Engineer: A phenylalanine on a helix, next to an exposed strand, marks this site on L-carnitine dehydrogenase from Pseudomonas.

The target sequence is: MNNLLMTFETPIIEDWIDYNGHLRDAFYFLLFSYATDALMDKIGLDEKSRAISGHTLYTLEAHINYLLEAKLDDVVQVRTQLIDRDYKRLHIVHHLYRPEASQLLAASEQLLMNIDQRAGRSAPFAAQSEQQVNDLYNLHQGLARPEWCSRKIQIRK

The starting minibinder, 67 residues long, is: MRRGSFTIRFREIGEDQFEPEVKSTERVKEKLREAAEEFLEENGFREPLTPELLQRLLQYLFESERN

The predicted pose of the binder on its target:
Amino acid sequence: MNNLLMTFETPIIEDWIDYNGHLRDAFYFLLFSYATDALMDKIGLDEKSRAISGHTLYTLEAHINYLLEAKLDDVVQVRTQLIDRDYKRLHIVHHLYRPEASQLLAASEQLLMNIDQRAGRSAPFAAQSEQQVNDLYNLHQGLARPEWCSRKIQIRK
Amino acid sequence: MRRGSFTIRFREIGEDQFEPEVKSTERVKEKLREAAEEFLEENGFREPLTPELLQRLLQYLFESERN
Repeated sequence: MNNLLMTFETPIIEDWIDYNGHLRDAFYFLLFSYATDALMDKIGLDEKSRAISGHTLYTLEAHINYLLEAKLDDVVQVRTQLIDRDYKRLHIVHHLYRPEASQLLAASEQLLMNIDQRAGRSAPFAAQSEQQVNDLYNLHQGLARPEWCSRKIQIRK
Repeated sequence: MRRGSFTIRFREIGEDQFEPEVKSTERVKEKLREAAEEFLEENGFREPLTPELLQRLLQYLFESERN
């Protein structure tokens, strides 16, 4: 059963392709960054909540596996799995698919950290965010670990 | 069918203290890894990590790839 969050969907546009007609390597991160924004909206870090709490989410570690090229006008979709979390961090995997052909194009394993922007340092999730993160974790913890999830990125206890 | 990989990591070495690391396989353009390393050297890890730093890094990489 696909319980992963659908966090972004877009056609590949001309501004993102190189002279060979392929999505540029850096722009895979752009798509994943949009997906992270959507994740933030789902876990109590939407724009309004961030203005109230002063919190945001930083990317500390990102590993991307480039599997297949994306090309102009491909419709691609990001699906996000929460692998693990603690009181201030998330371990996630974003998957970039070409759904029409059931193809995985890339996967990015990331470690994200809650930041108090007013203090300029890490902080525990605010209570609302903590609850929504835990709800998402409960939804995802029974899922198989993704193939492209390394053992090098993790939340250390 | 893996065509390559790229890693950027702000490895935590103490409370809110981080050490940068950039790695790529040979099939990912070395230009991308070099650009990321150049950005990190210029901006250092003397600054707290911010969403703005990530956006600045991404913008820098985009501009580097535009030639």

How do they meet?

Analyst: The structures and outcomes here are all predicted rather than measured, so real binding may differ. The binder's first strand pairs with the target's Leu60, Ala62, Ile64 and Tyr66 through backbone hydrogen bonds. Its second helix lies against that phenylalanine, target Phe29, and the neighbouring Ala26, Phe27 and Leu30. This design is the baseline until a variant beats it.

Engineer: The first round mutates binder Gly4 to Phe, Phe6 to His and Pro48 to Trp. What happens to predicted affinity?

Analyst: It falls sharply, and no reliable pose remains. In the baseline, Gly4 and Phe6 pair with the target strand, Phe6 rests on target Phe29, and Pro48 grazes target Tyr58. Added bulk or polarity may disrupt the pairing, but the mutations can't be judged separately.

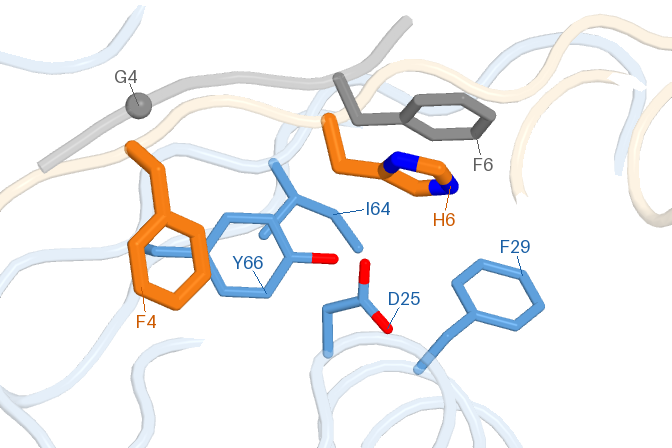
Binder Gly4 to Phe and Phe6 to His near target Phe29, Ile64 and Tyr66, with old side chains gray, new ones orange and target residues blue. Here and below, any dashes link polar atoms that lie close in one sampled model; the text goes by what most predictions agree on, which may be fewer bonds.

Engineer: Should we expect worse binding from Arg3 to Tyr, on the binder's first strand?

Analyst: No, it should bind about the same. Salt bridges to target Asp25 and Glu69 disappear, but tyrosine keeps the backbone bond to target Tyr66 and spreads along the stretch from there to Glu69. The extra packing may offset the lost charge pairing.

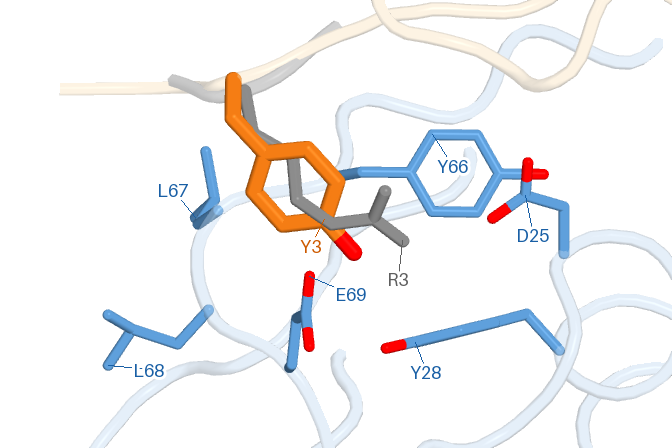
Binder Arg3 to Tyr beside target Asp25, Tyr66 and Glu69.

Engineer: Is a binder with Arg3 to Ser, Phe10 to Tyr and Glu15 to Leu an improvement?

Analyst: No, it's a large predicted step backward, with no dependable placement. Serine can offer neither arginine's salt bridges nor much packing, and Tyr10 adds a hydroxyl to a ring that lay against target Leu60. Either could matter, while Glu15 had no steady contact to lose.

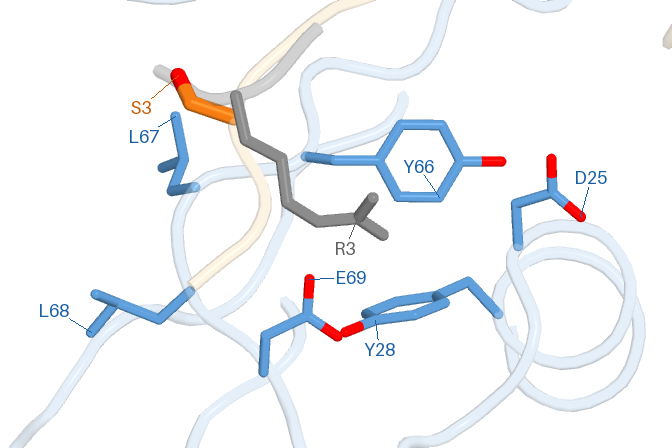
Binder Arg3 to Ser near target Asp25, Tyr66 and Glu69.

Engineer: Do binder Arg3 to Val, Arg9 to Lys and Leu61 to Ile strengthen modelled binding?

Analyst: No, it roughly matches the baseline. Val3 loses the salt bridges and backbone bond, Lys9 touches target Glu61 without the former salt bridge, and Ile61 still meets target Ala26. Those charge pairs seem dispensable in this combination.

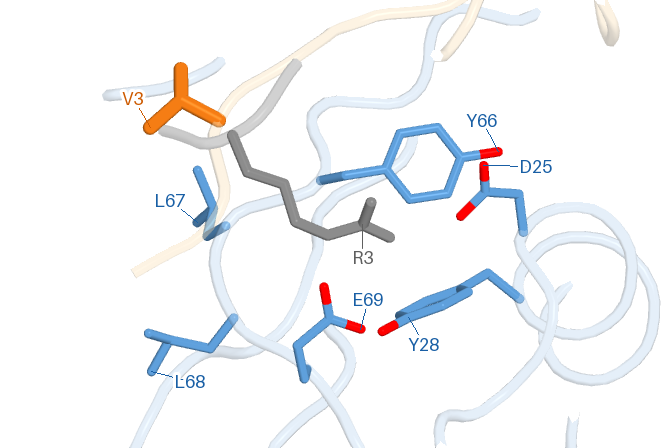
Binder Arg3 to Val with target Asp25, Tyr66, Leu67 and Glu69.

Engineer: Does Phe62 to Ile, in the binder's second helix, hurt or help?

Analyst: It helps predicted binding greatly and becomes the baseline. Phenylalanine lay against target Ala26, Phe27 and Leu30, and isoleucine keeps the latter two. Contacts shift elsewhere too, with binder Pro51 replacing Phe10 against target Leu60. The smaller, branched hydrophobic side chain may let the helix settle better.

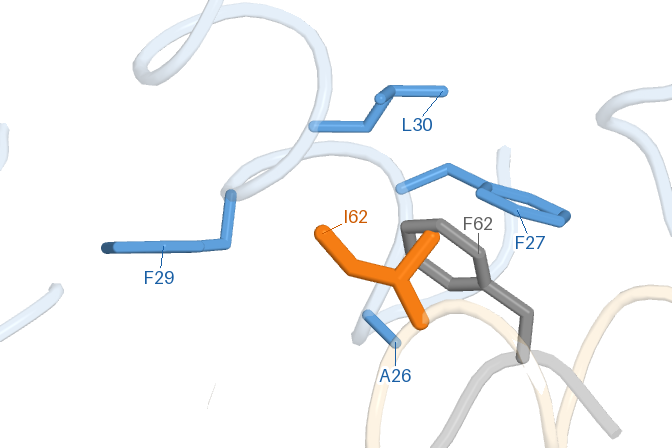
Binder Phe62 to Ile among target Ala26, Phe27, Phe29 and Leu30.

Engineer: What is the effect of binder Arg11 to Asn, Glu12 to Gly and Asp16 to Ala?

Analyst: Computed affinity drops steeply, and the pose becomes uncertain. Arg11 only brushed target Glu61, but Glu12 formed salt bridges with target Lys88 and Arg89, and Asp16 hydrogen-bonded to target Ser122. Removing both carboxylates probably costs those links, and glycine may loosen the strand.

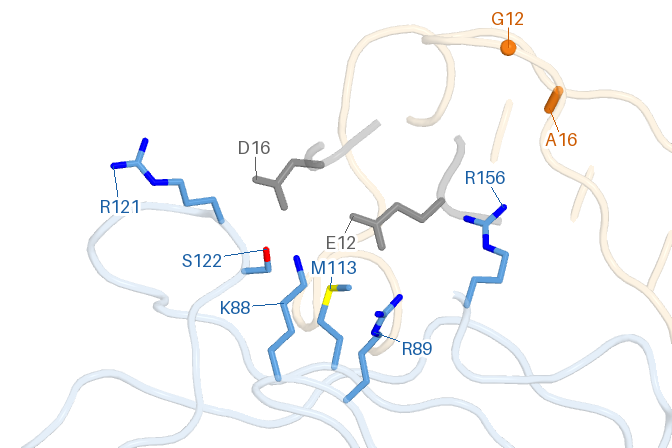
Binder Glu12 to Gly and Asp16 to Ala, overlaid on the earlier pose near target Lys88, Arg89 and Ser122.

Engineer: Should a binder with Met1 to Phe, Pro51 to Leu and Ile62 to Asp fare worse?

Analyst: Yes, it is expected to bind far worse, with no settled pose. Met1 was peripheral, whereas Pro51 nestled against target Tyr58, Leu60 and Ile115. Aspartate at 62 would put a charge against the target's hydrophobic Phe27 and Leu30, a plausible cause that this round doesn't isolate.

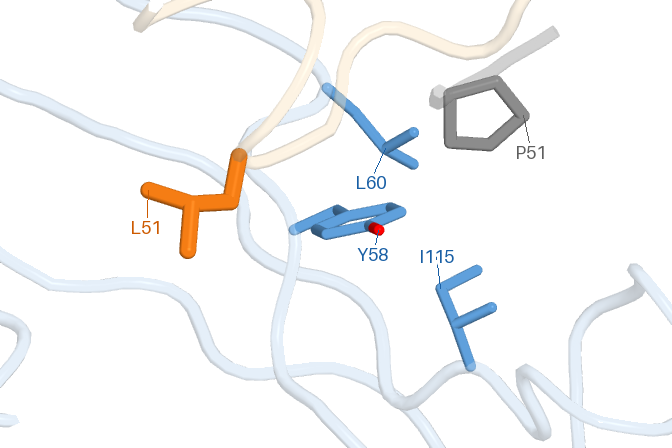
Binder Pro51 to Leu, overlaid on the earlier pose near target Tyr58, Leu60 and Ile115.

Engineer: Is binder Ser5 to Pro an improvement over the baseline?

Analyst: No, the prediction is a major setback. Serine sat against target Asn65, while proline only skims target His63, Ile64 and Asn65. Proline restricts the backbone and lacks an amide hydrogen, so it probably distorts the pairing strand.

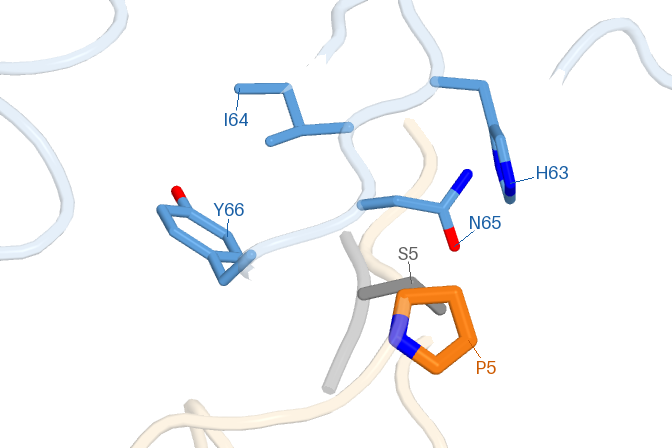
Binder Ser5 to Pro opposite target His63, Ile64 and Asn65.

Engineer: Does Arg2 to Lys, in the binder's opening loop, bring stronger predicted binding?

Analyst: Yes, and it joins the baseline. Arginine hydrogen-bonded to target Asn65, whereas lysine keeps the positive charge but merely grazes target Tyr66 and Leu67. The contacts don't explain the gain.

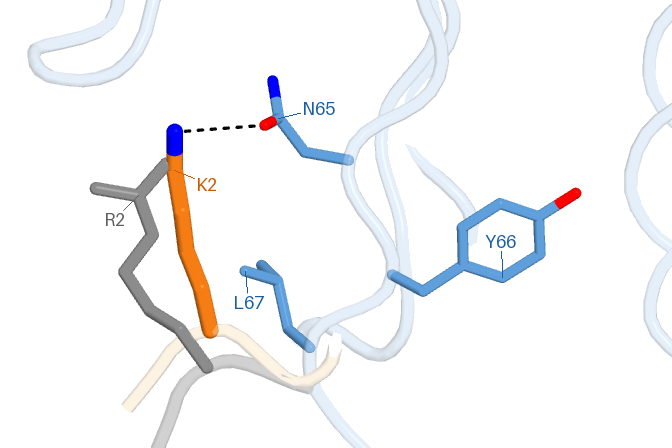
Binder Arg2 to Lys beside target Asn65, Tyr66 and Leu67.

Engineer: Does binder Phe6 to Leu help or hurt?

Analyst: It hurts modelled binding. The backbone bond to target Ile64 survives, but packing against target Phe29 goes. In this baseline, the shorter reach of leucine seems to leave a loss that nothing makes up for.

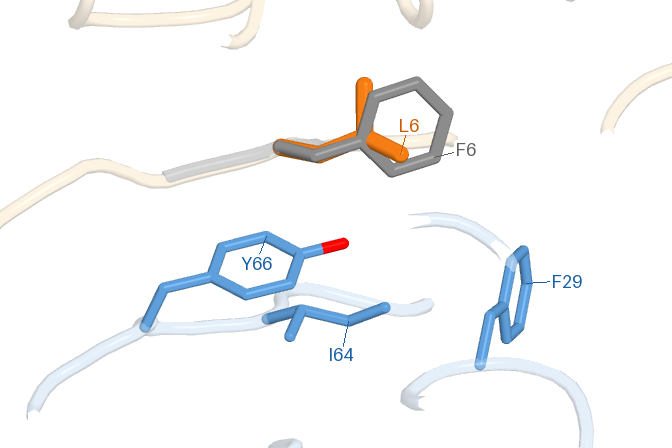
Binder Phe6 to Leu near target Phe29, Ile64 and Tyr66.

Engineer: Would Val28 to Ile, in a binder loop, make a stronger or weaker candidate?

Analyst: Weaker, the prediction suggests. Valine hardly reached target Asp25. Isoleucine gains packing against target Tyr66, but binder Ile8 loses its contact with target Phe29. The larger side chain may nudge the strand, so a new contact need not be a net gain.

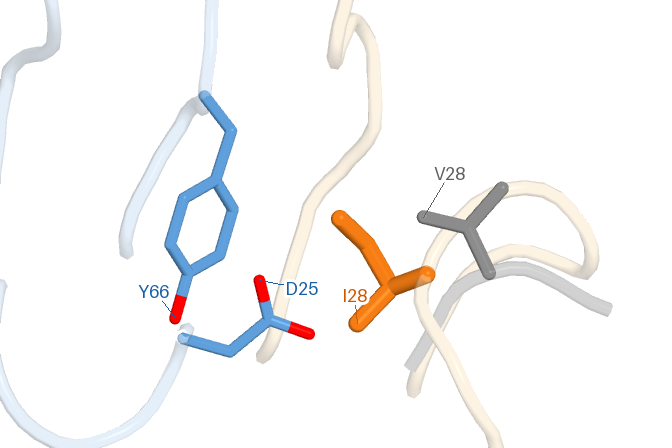
Binder Val28 to Ile with target Asp25 and Tyr66.

Engineer: How does Leu58 to Tyr, in the binder's second helix, affect computed affinity?

Analyst: It decreases greatly. Leucine fitted against target Phe29 and Leu30, while tyrosine keeps Phe29 and trades Leu30 for target Ser33. A long ring with a polar tip probably suits this hydrophobic patch poorly.

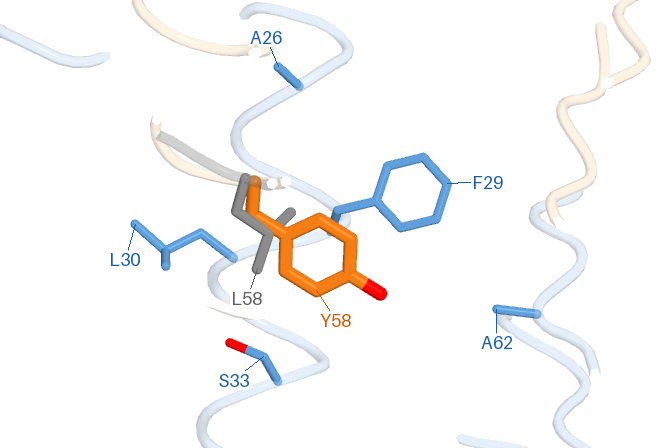
Binder Leu58 to Tyr among target Phe29, Leu30 and Ser33.

Engineer: Should we expect binder Ile8 to Lys, Leu57 to Phe and Glu65 to Asp to weaken binding?

Analyst: Yes, severely, and no convincing complex is predicted. Lysine brings charge where Ile8 met target Phe29, which Leu57 only brushed. Glu65 hydrogen-bonded to the backbone of target Asp25 and Ala26, and the shorter aspartate may not reach. The blame could be shared.

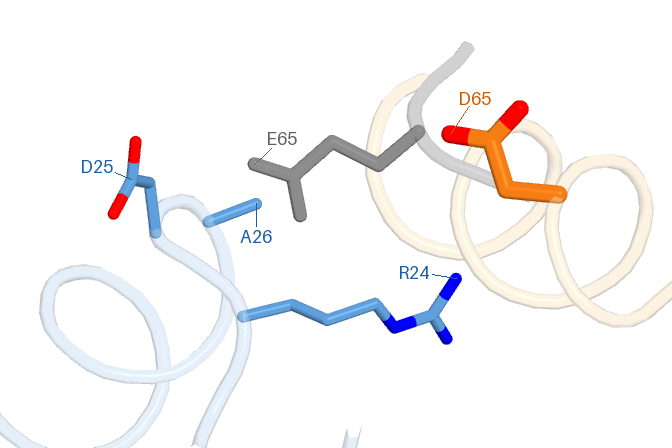
Binder Glu65 to Asp, overlaid on the earlier pose near target Arg24, Asp25 and Ala26.

Engineer: Is combining binder Phe6 to Leu, Arg27 to Gly and Thr50 to Ser an improvement?

Analyst: Yes, a predicted improvement, and all three carry forward. Leu6 again keeps its backbone bond and loses target Phe29. Gly27 lightly touches target Asp25, where arginine had no steady contact, and Ser50 retains target Tyr58. Binder Lys2 gains packing against target Asn65 and Trp148, and binder Arg3 a salt bridge to target Asp25. Since Leu6 alone hurt, one or both loop mutations probably compensate.

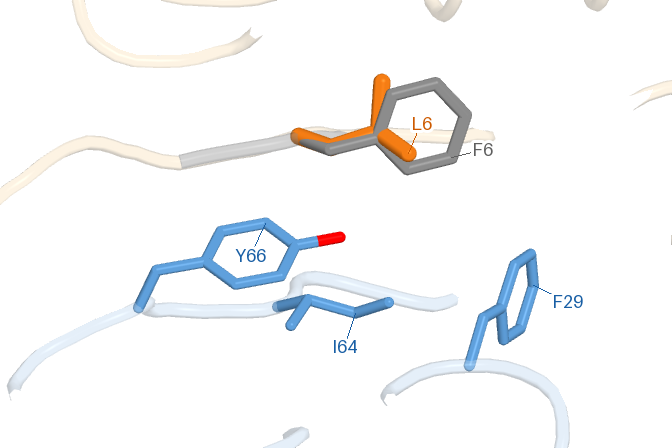
Binder Phe6 to Leu beside target Phe29, Ile64 and Tyr66.

Engineer: Do binder Arg3 to Asn, Leu61 to Tyr and Arg66 to Tyr give stronger modelled binding?

Analyst: No, it weakens greatly. Asn3 loses the salt bridges and the backbone bond to target Tyr66, and neighbouring Lys2 lets go of target Asn65 and Trp148. Tyr61 meets target Ala26, and Tyr66 on the binder removes a like charge near target Arg24. The binder's opening segment may loosen, though valine at 3 was tolerated with similar losses, so the cause is uncertain.

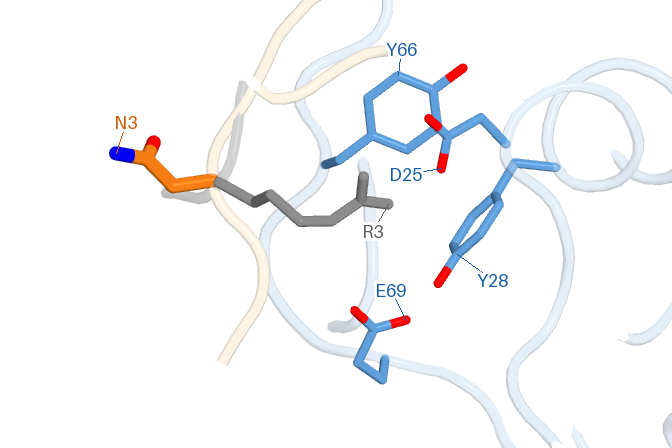
Binder Arg3 to Asn near target Asp25, Tyr28, Tyr66 and Glu69.

Engineer: Do binder Leu6 to Asn, Glu65 to Gln and Arg66 to Lys hurt or help?

Analyst: They hurt badly in the prediction, leaving no trustworthy pose. Asparagine puts a polar group beside target Ile64. Glutamine removes a charge that may favor hydrogen bonding to the backbone of target Asp25 and Ala26, while lysine keeps the positive charge that lay near target Arg24. Their separate effects are unknown.

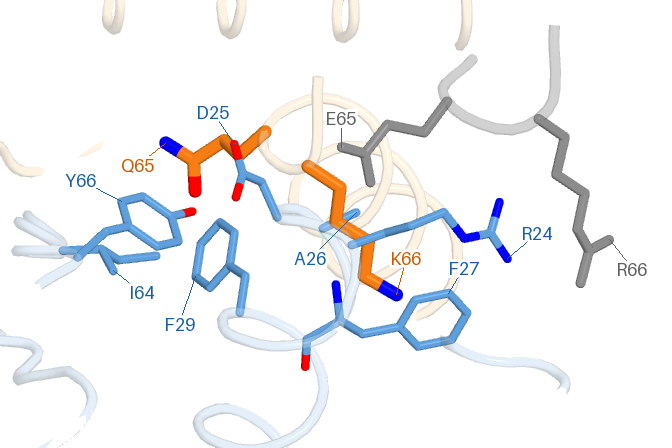
Binder Glu65 to Gln and Arg66 to Lys, overlaid on the earlier pose near target Arg24, Asp25 and Ala26.

Engineer: Would binder Phe10 to Met be a stronger or weaker candidate?

Analyst: Neither, as it looks about equivalent in the prediction, and the baseline stays. Both residues make the backbone bond to target Leu60, which apparently doesn't need an aromatic side chain.

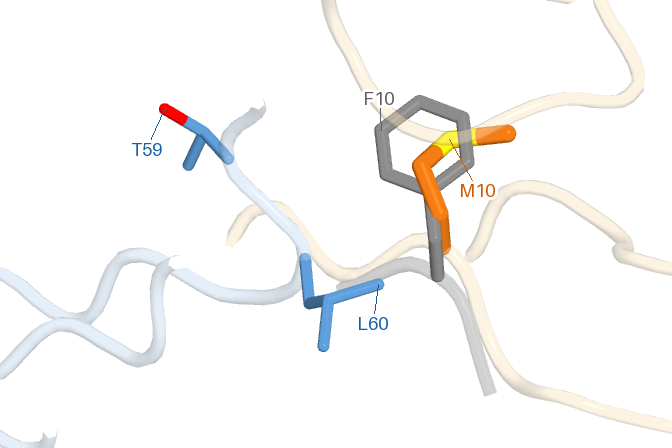
Binder Phe10 to Met next to target Thr59 and Leu60.

Engineer: Which design comes out best overall?

Analyst: The binder carrying Arg2 to Lys, Phe6 to Leu, Arg27 to Gly, Thr50 to Ser and Phe62 to Ile. It is predicted to bind far better than the start, with a confidently modelled interface.

Its sequence is: MKRGSLTIRFREIGEDQFEPEVKSTEGVKEKLREAAEEFLEENGFREPLSPELLQRLLQYLIESERN

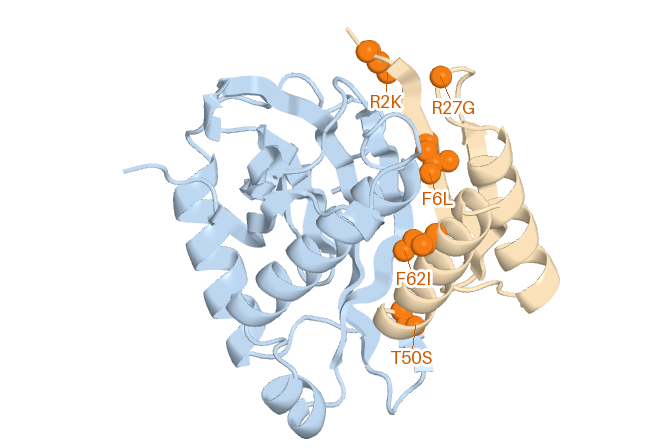
The whole final complex, with the target pale blue, the binder pale orange and side chains that differ from the start as orange spheres.

Engineer: So what does this target want from a binder?

Analyst: The predictions favor a regular strand, binder positions 3 to 10, paired with target Leu60 through Tyr66. Keep hydrophobic residues at binder 6 and 8, with Leu6 depending on its accompanying loop mutations, Gly27 and Ser50. Lysine is preferred to arginine at 2, while 3, 9 and 10 tolerate some substitutions.

They also favor compact aliphatic side chains, binder Leu58 and Ile62, over target Phe27, Phe29 and Leu30. Binder Pro51 by target Tyr58, binder Glu65 at the backbone of target Asp25 and Ala26, and the binder's acidic 12 and 16 seem worth keeping, though they change only alongside other mutations. Avoid proline within the pairing strand, aromatic rings at binder 58 and 62 and, more tentatively, charged or polar groups facing the target's hydrophobic patch.